Engineer: This site on ribosomal protein eL22z mixes charged, aliphatic and aromatic side chains, mostly in loops. How does a nanobody cover the greasy ones without stranding the charges?

The target is: MSRGGAAVAKGKKKGVSFTIDCSKPVDDKIMEIASLEKFLQERIKVGGKAGALGDSVTITREKSKITVTADGQFSKRYLKYLTKKYLKKHNVRDWLRVIAANKDRNLYELRYFNIAENEGEEED

The starting nanobody is: QVQLVESGGALVQPGGSLRLSCAASGFTISRGLFRWYRQAPGKEREWVAGMLVAIDIPSYEDSVKGRFTISRDDARNTVYLQMNSLKPEDTAVYYCNVLVGGEYWGQGTQVTVSS

The two are predicted to dock like this:
């Protein structure tokens, strides 16, 4: 049995949810959470059309976290892709990584590169 | 109020060096992301270099890597851009920028690389 759309509650905010934890860059004053929220509202495509979220995709924020809840097709990878584009647009991509949390399959964290811990790539 | 004032722009010969300064006031440069942008005549403003102060990590646009170095002097509340091996295509107005709870820009300083 697929864990696809049948598990997504129809209508309001009961579908698949993915979260981006932006606490570190927001606390360090190099990112505004509302800016990312607006970017996602404008760039997420529903039915091939960007910015037309309707009831299919809901974006909410709580403190320094953004949660995207979708009834239909919306992948965690797509959210990572859009978040990376946001970081590049705002010229912070070189310092911030979008990291999947080990124990939470629906959570990304924005973390800084740490040169002392990983010369080949960021540490785990 | 946050203010940024650039200085050090000049006319230099190809291969020469310059150091630009960005003096900050209204906040201490212990946090934030400092960036240098440049704008050549008739072109869009482009990012050149940046430094995330919290972790002291610089980053550079590909065309300036190895030639430009960003640094800071906390005692003077100032960020620098050392520009070596300058080329005519580096000619531009250079702007200091900081993200520190908001985005702030300096007025710019002219760098001209010409024989």

Analyst: Every structure and binding verdict here comes from computation, not experiment. Numbering runs sequentially along each chain. Mutations are always in the binder, and each mutant is compared with the template, the best design so far. The start has no reliable pose.

Engineer: Is it correct that G50Y with V100I outperforms it?

Analyst: No, it is predicted to underperform. Enlarging these CDR2 and CDR3 residues still gives no dependable pose, so contacts cannot explain why.

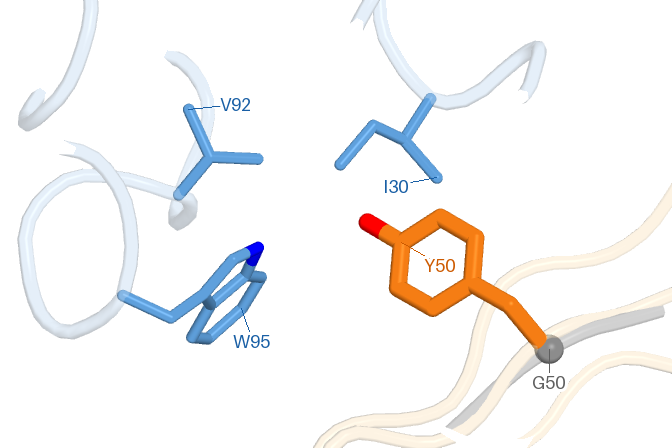
G50Y near target I30, V92 and W95, with the old binder overlaid on the new pose; old side chains are gray, new ones orange and target residues blue. Dashes in these pictures mark polar contacts in a single prediction; the text counts only contacts that most of the models share.

Engineer: Before I order L33V, S59F and L99I, do they hurt?

Analyst: Yes, predicted binding suffers. All three CDRs change, but the placement stays too uncertain to assign blame.

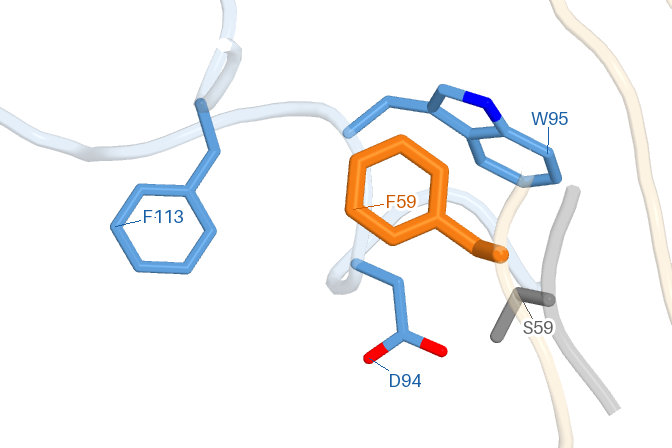
S59F near target D94, W95 and F113.

Engineer: Hypothetically, would V100W be worse or better?

Analyst: Better, in the prediction, and it becomes the template. A pose emerges with CDR3's W100 against target K29. The broad indole probably covers lysine's long side chain better than valine can.

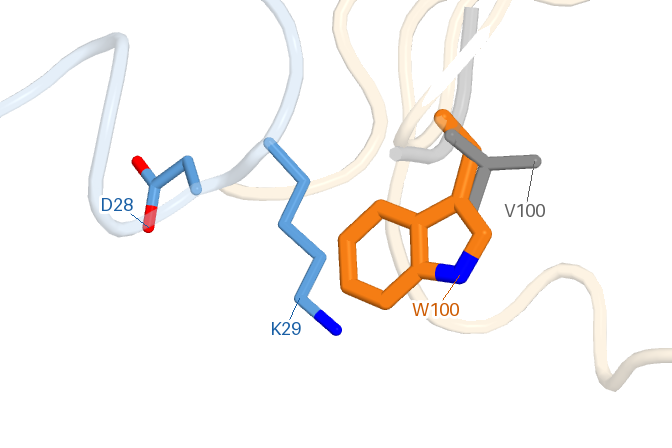
V100W near target D28 and K29.

Engineer: Does I55P with S59N and G101Y outperform that?

Analyst: No, it is predicted to be far worse, with no credible pose. In the template, I55 rests on target Y112, S59 hydrogen-bonds to target D94 and touches W95, and G101 makes a backbone-to-backbone hydrogen bond with target K29. Disturbing any of these could be responsible.

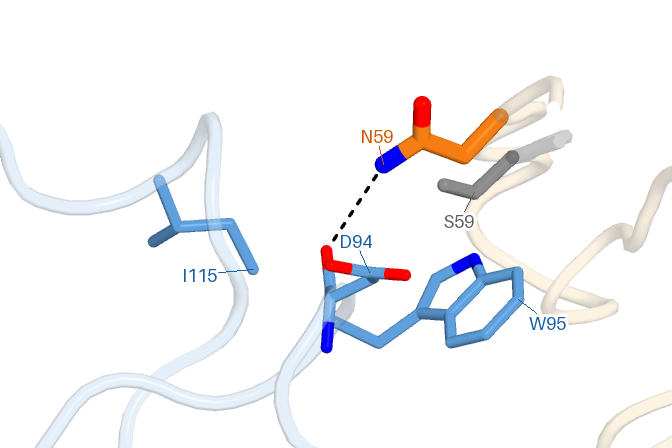
S59N near target D94, W95 and I115.

Engineer: Would ordering A54I, I57R and P58T cost us binding?

Analyst: No, they are predicted to help, and all three enter the template. A54 only grazes target D28, whereas I54 packs against D28 and Y112. R57 keeps the backbone hydrogen bond and packing with target W95 and also reaches F113. Position 58 still just brushes W95, which binder W47 now contacts too. Longer side chains plausibly cover more aromatic surface, though no mutation is isolated.

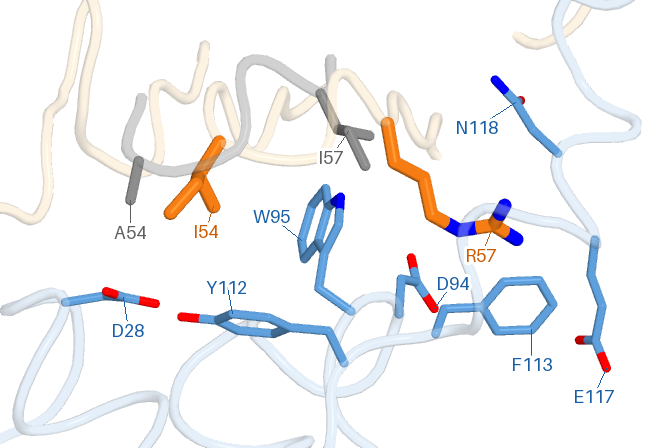
I57R and A54I near target D28, D94, W95, Y112 and F113.

Engineer: Would D56G with L99R be worse or better?

Analyst: Far worse, as modelled, and the pose becomes unreliable. D56 has no lasting target contact, but L99 sits on target I30. Arginine may suit that hydrocarbon poorly, and glycine may loosen CDR2.

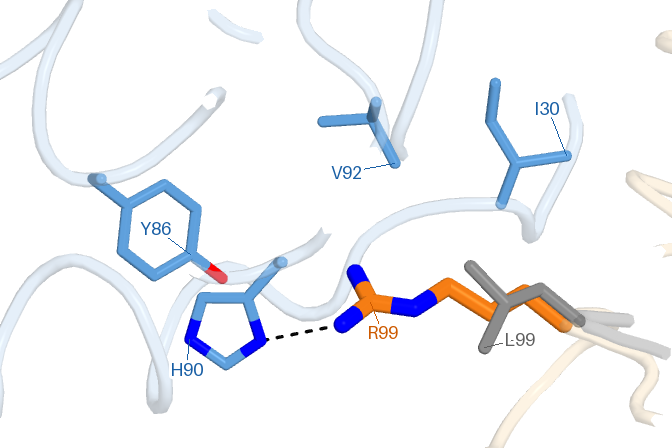
L99R near target I30, Y86, H90 and V92.

Engineer: Is M51F with L99R an improvement?

Analyst: No, it is predicted to underperform. F51 skims target W95 as methionine does, and R99 still meets target I30. Charge beside a nonpolar residue may be the cost, but the contacts don't settle it.

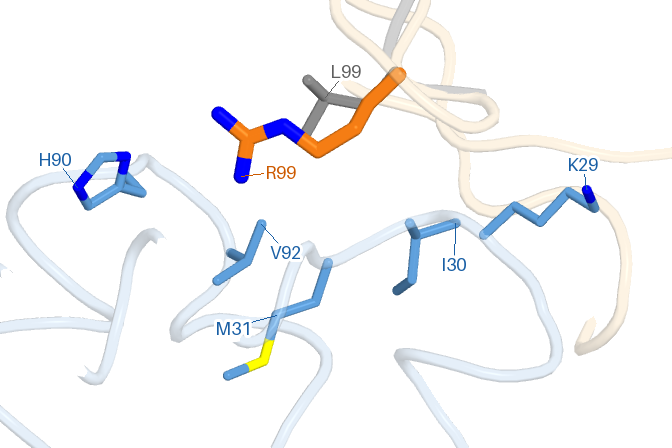
L99R near target K29, I30, M31, H90 and V92.

Engineer: Does ordering M51F, I55T and L99R together hurt?

Analyst: Yes, predicted binding suffers greatly, and no trustworthy pose remains. Only I55T separates this from the previous mutant, suggesting that a smaller, polar threonine cannot replace isoleucine against target Y112.

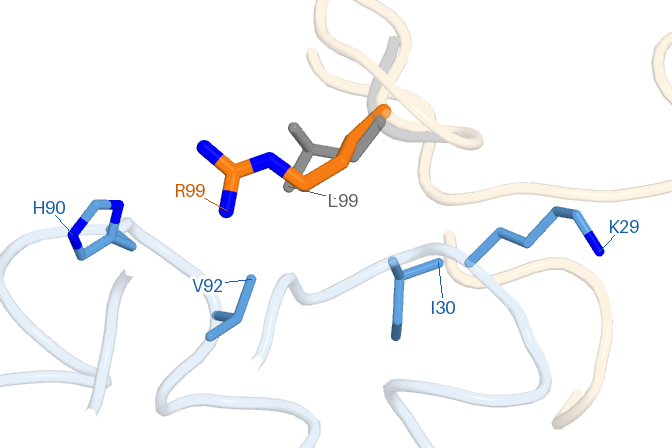
L99R near target K29, I30, H90 and V92.

Engineer: Which way would L52K with I55V go?

Analyst: Far worse, by prediction, without a settled pose. L52 lies against target I30, W95 and Y112, where lysine would probably bury a charge. Valine also shortens the side chain facing Y112.

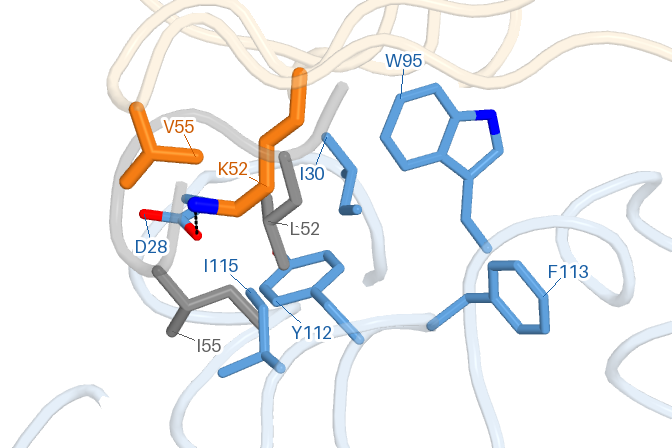
L52K and I55V near target D28, I30, W95, Y112 and F113.

Engineer: Is it correct that L33W beats the template?

Analyst: No, it is predicted to fall far behind, and the pose is no longer dependable. CDR1's L33 nestles against target I30, V92 and W95. Tryptophan is hydrophobic too, so its size or shape is the likely problem.

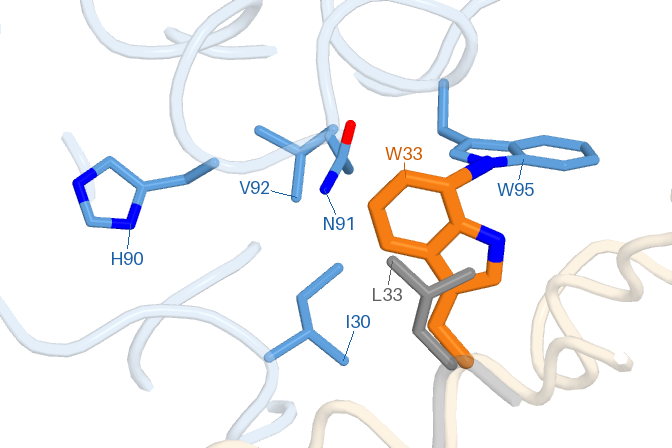
L33W near target I30, H90, N91, V92 and W95.

Engineer: Before G50D and I55V go on the order sheet, do they hurt?

Analyst: Yes, heavily in the prediction, leaving no convincing pose. G50 lies at the edge of target W95, where a carboxylate may lose water without finding a partner. Trimming I55 may also weaken packing on target Y112.

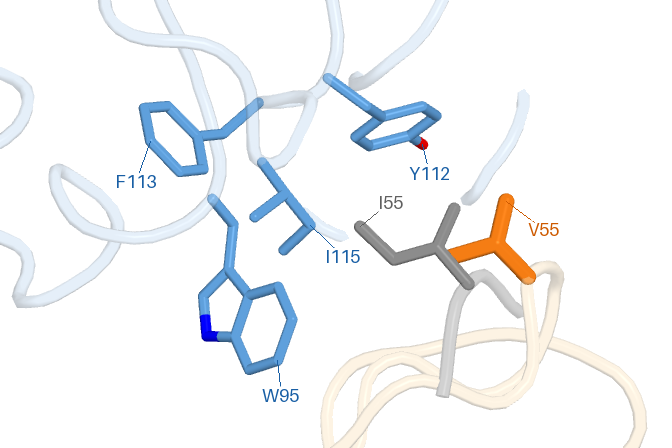
I55V near target W95, Y112, F113 and I115.

Engineer: Hypothetically, are G50M and T58V worse or better?

Analyst: Far worse, as computed, despite new contacts. M50 packs on target W95, while position 58 still only skims it. Binder R31 gains contacts with target D28 and K29 and a hydrogen bond to D27's backbone. However, binder W47 leaves W95, R57 loses its backbone hydrogen bond there, and I55 leaves target Y112. Methionine may be wedging the binder out of position.

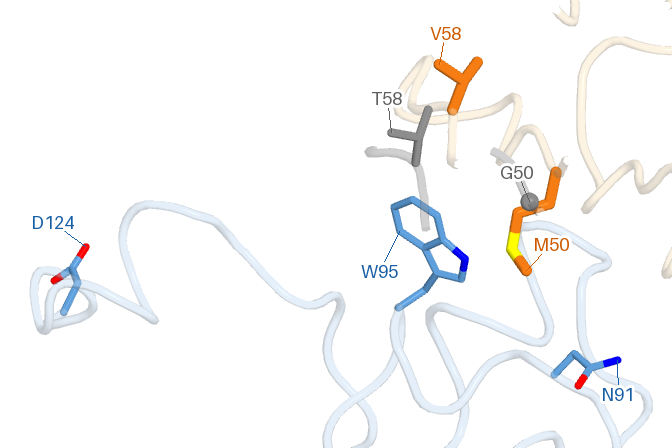
G50M and T58V near target N91, W95 and D124.

Engineer: Do M51F, D56G and L99R together outperform the template?

Analyst: No, they are predicted to underperform. The mutated positions keep much the same contacts, including R99 on target I30, but binder L33 loses target V92 and binder W47 loses target W95. The neighboring packing seems to loosen.

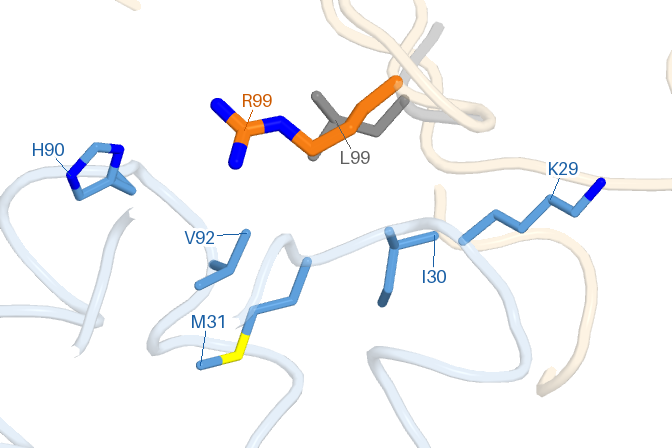
L99R near target K29, I30, M31, H90 and V92.

Engineer: If I order G50D, S59T and L99F, does binding suffer?

Analyst: Yes, severely in the prediction, with no reliable placement. The mutant adds charge beside target W95, branches the serine that bonds to target D94, and enlarges the leucine on target I30. Their effects cannot be separated.

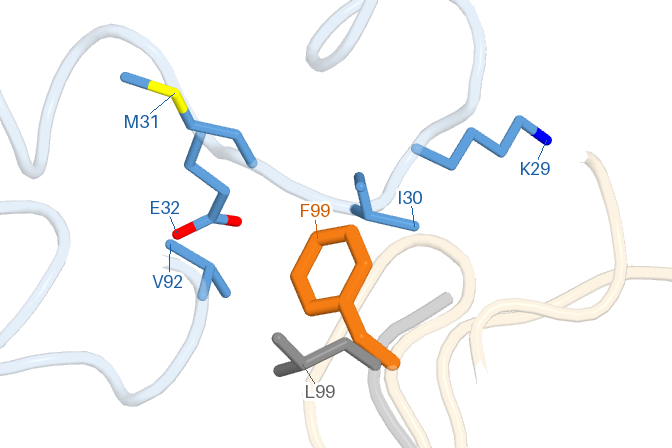
L99F near target K29, I30, M31, E32 and V92, with the mutant overlaid on the template's pose.

Engineer: Would M51F with V53P be worse or better?

Analyst: Better, as predicted, and both join the template. Position 51 still only grazes target W95, and 53 has no persistent target contact either way. Binder R57, though, gains a hydrogen bond to target D94's backbone. The pair may favor a useful CDR2 shape. It also makes L99R the likelier culprit in the earlier M51F mutants.

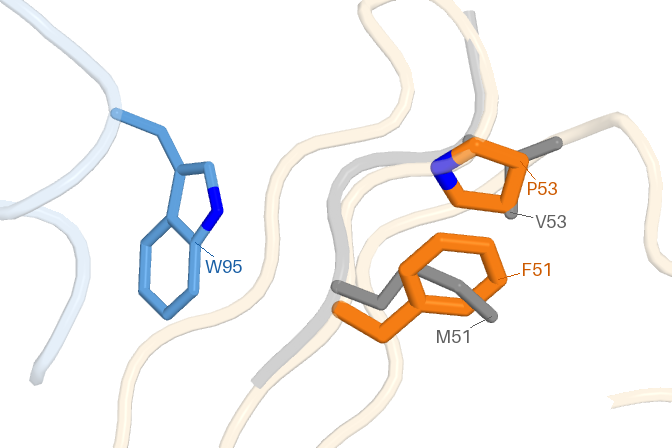
M51F and V53P near target W95.

Engineer: Is L33F with G50D and L99P an improvement?

Analyst: No, it is predicted to be far worse, lacking a believable pose. Both leucines touching target I30 are replaced, and aspartate again sits by target W95. Crowding, buried charge or a proline-distorted CDR3 could each contribute.

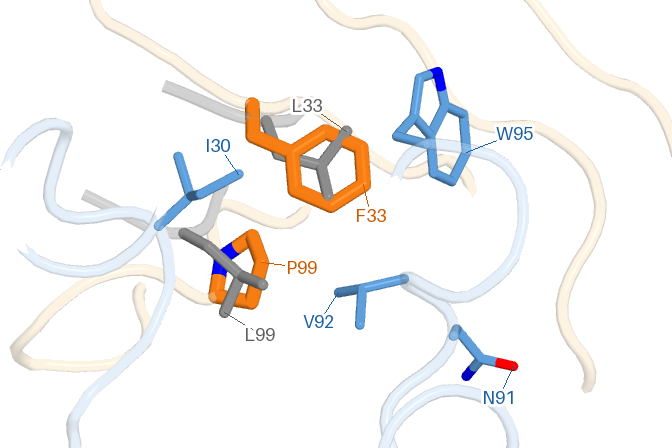
L33F and L99P near target I30, N91, V92 and W95, with the mutant overlaid on the template's pose.

Engineer: Before I order I54V and I55F, do they hurt?

Analyst: Yes, predicted binding drops sharply and the pose becomes uncertain. Both isoleucines pack against target Y112, and I54 also meets target D28. Shrinking one and enlarging the other probably spoils the fit, though both stay hydrophobic.

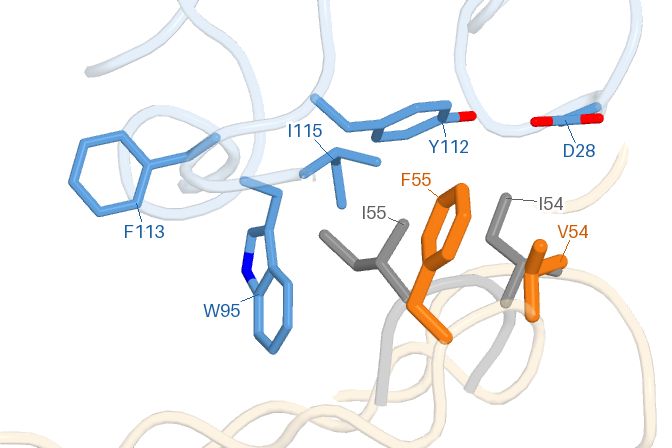
I55F and I54V near target D28, W95, Y112, F113 and I115.

Engineer: Which design comes out best?

Analyst: The one carrying M51F, V53P, A54I, I57R, P58T and V100W. It is predicted to be far better than the start, with moderate confidence in its interface.

Its sequence is: QVQLVESGGALVQPGGSLRLSCAASGFTISRGLFRWYRQAPGKEREWVAGFLPIIDRTSYEDSVKGRFTISRDDARNTVYLQMNSLKPEDTAVYYCNVLWGGEYWGQGTQVTVSS

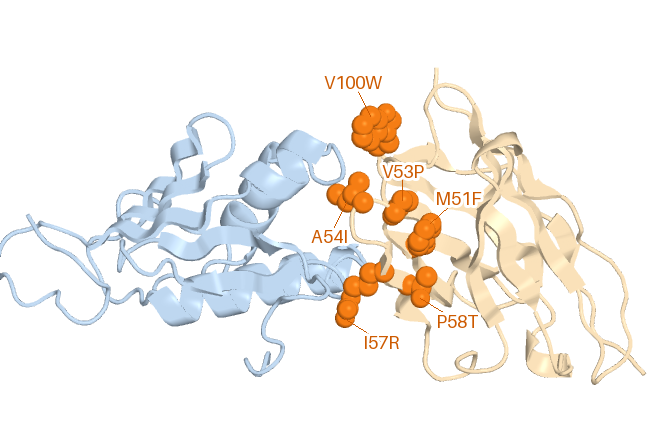
The whole final complex, with the target pale blue, the binder pale orange and side chains that differ from the start as orange spheres.

Engineer: So what does this target want from a binder?

Analyst: The predictions favor fitted aliphatic side chains on the target's I30, V92, W95 and Y112, supplied by binder L33, L52, I54, I55 and L99. They also favor a large aromatic at binder 100 against target K29, beside G101's backbone hydrogen bond.

Polar contacts surround that core. Binder R57 and S59 hydrogen-bond around target D94 and W95, with R57 also covering F113. Binder R35 bonds to the backbone of target H90 and N91, while binder Y37 bonds to N91 and W47 packs against it.

The predictions argue against aromatics at binder 33, any side chain tried at 50, charge at 52 or 99, and replacing I55. Most of those warnings rest on combined mutations, and only L33W is tested alone against the template.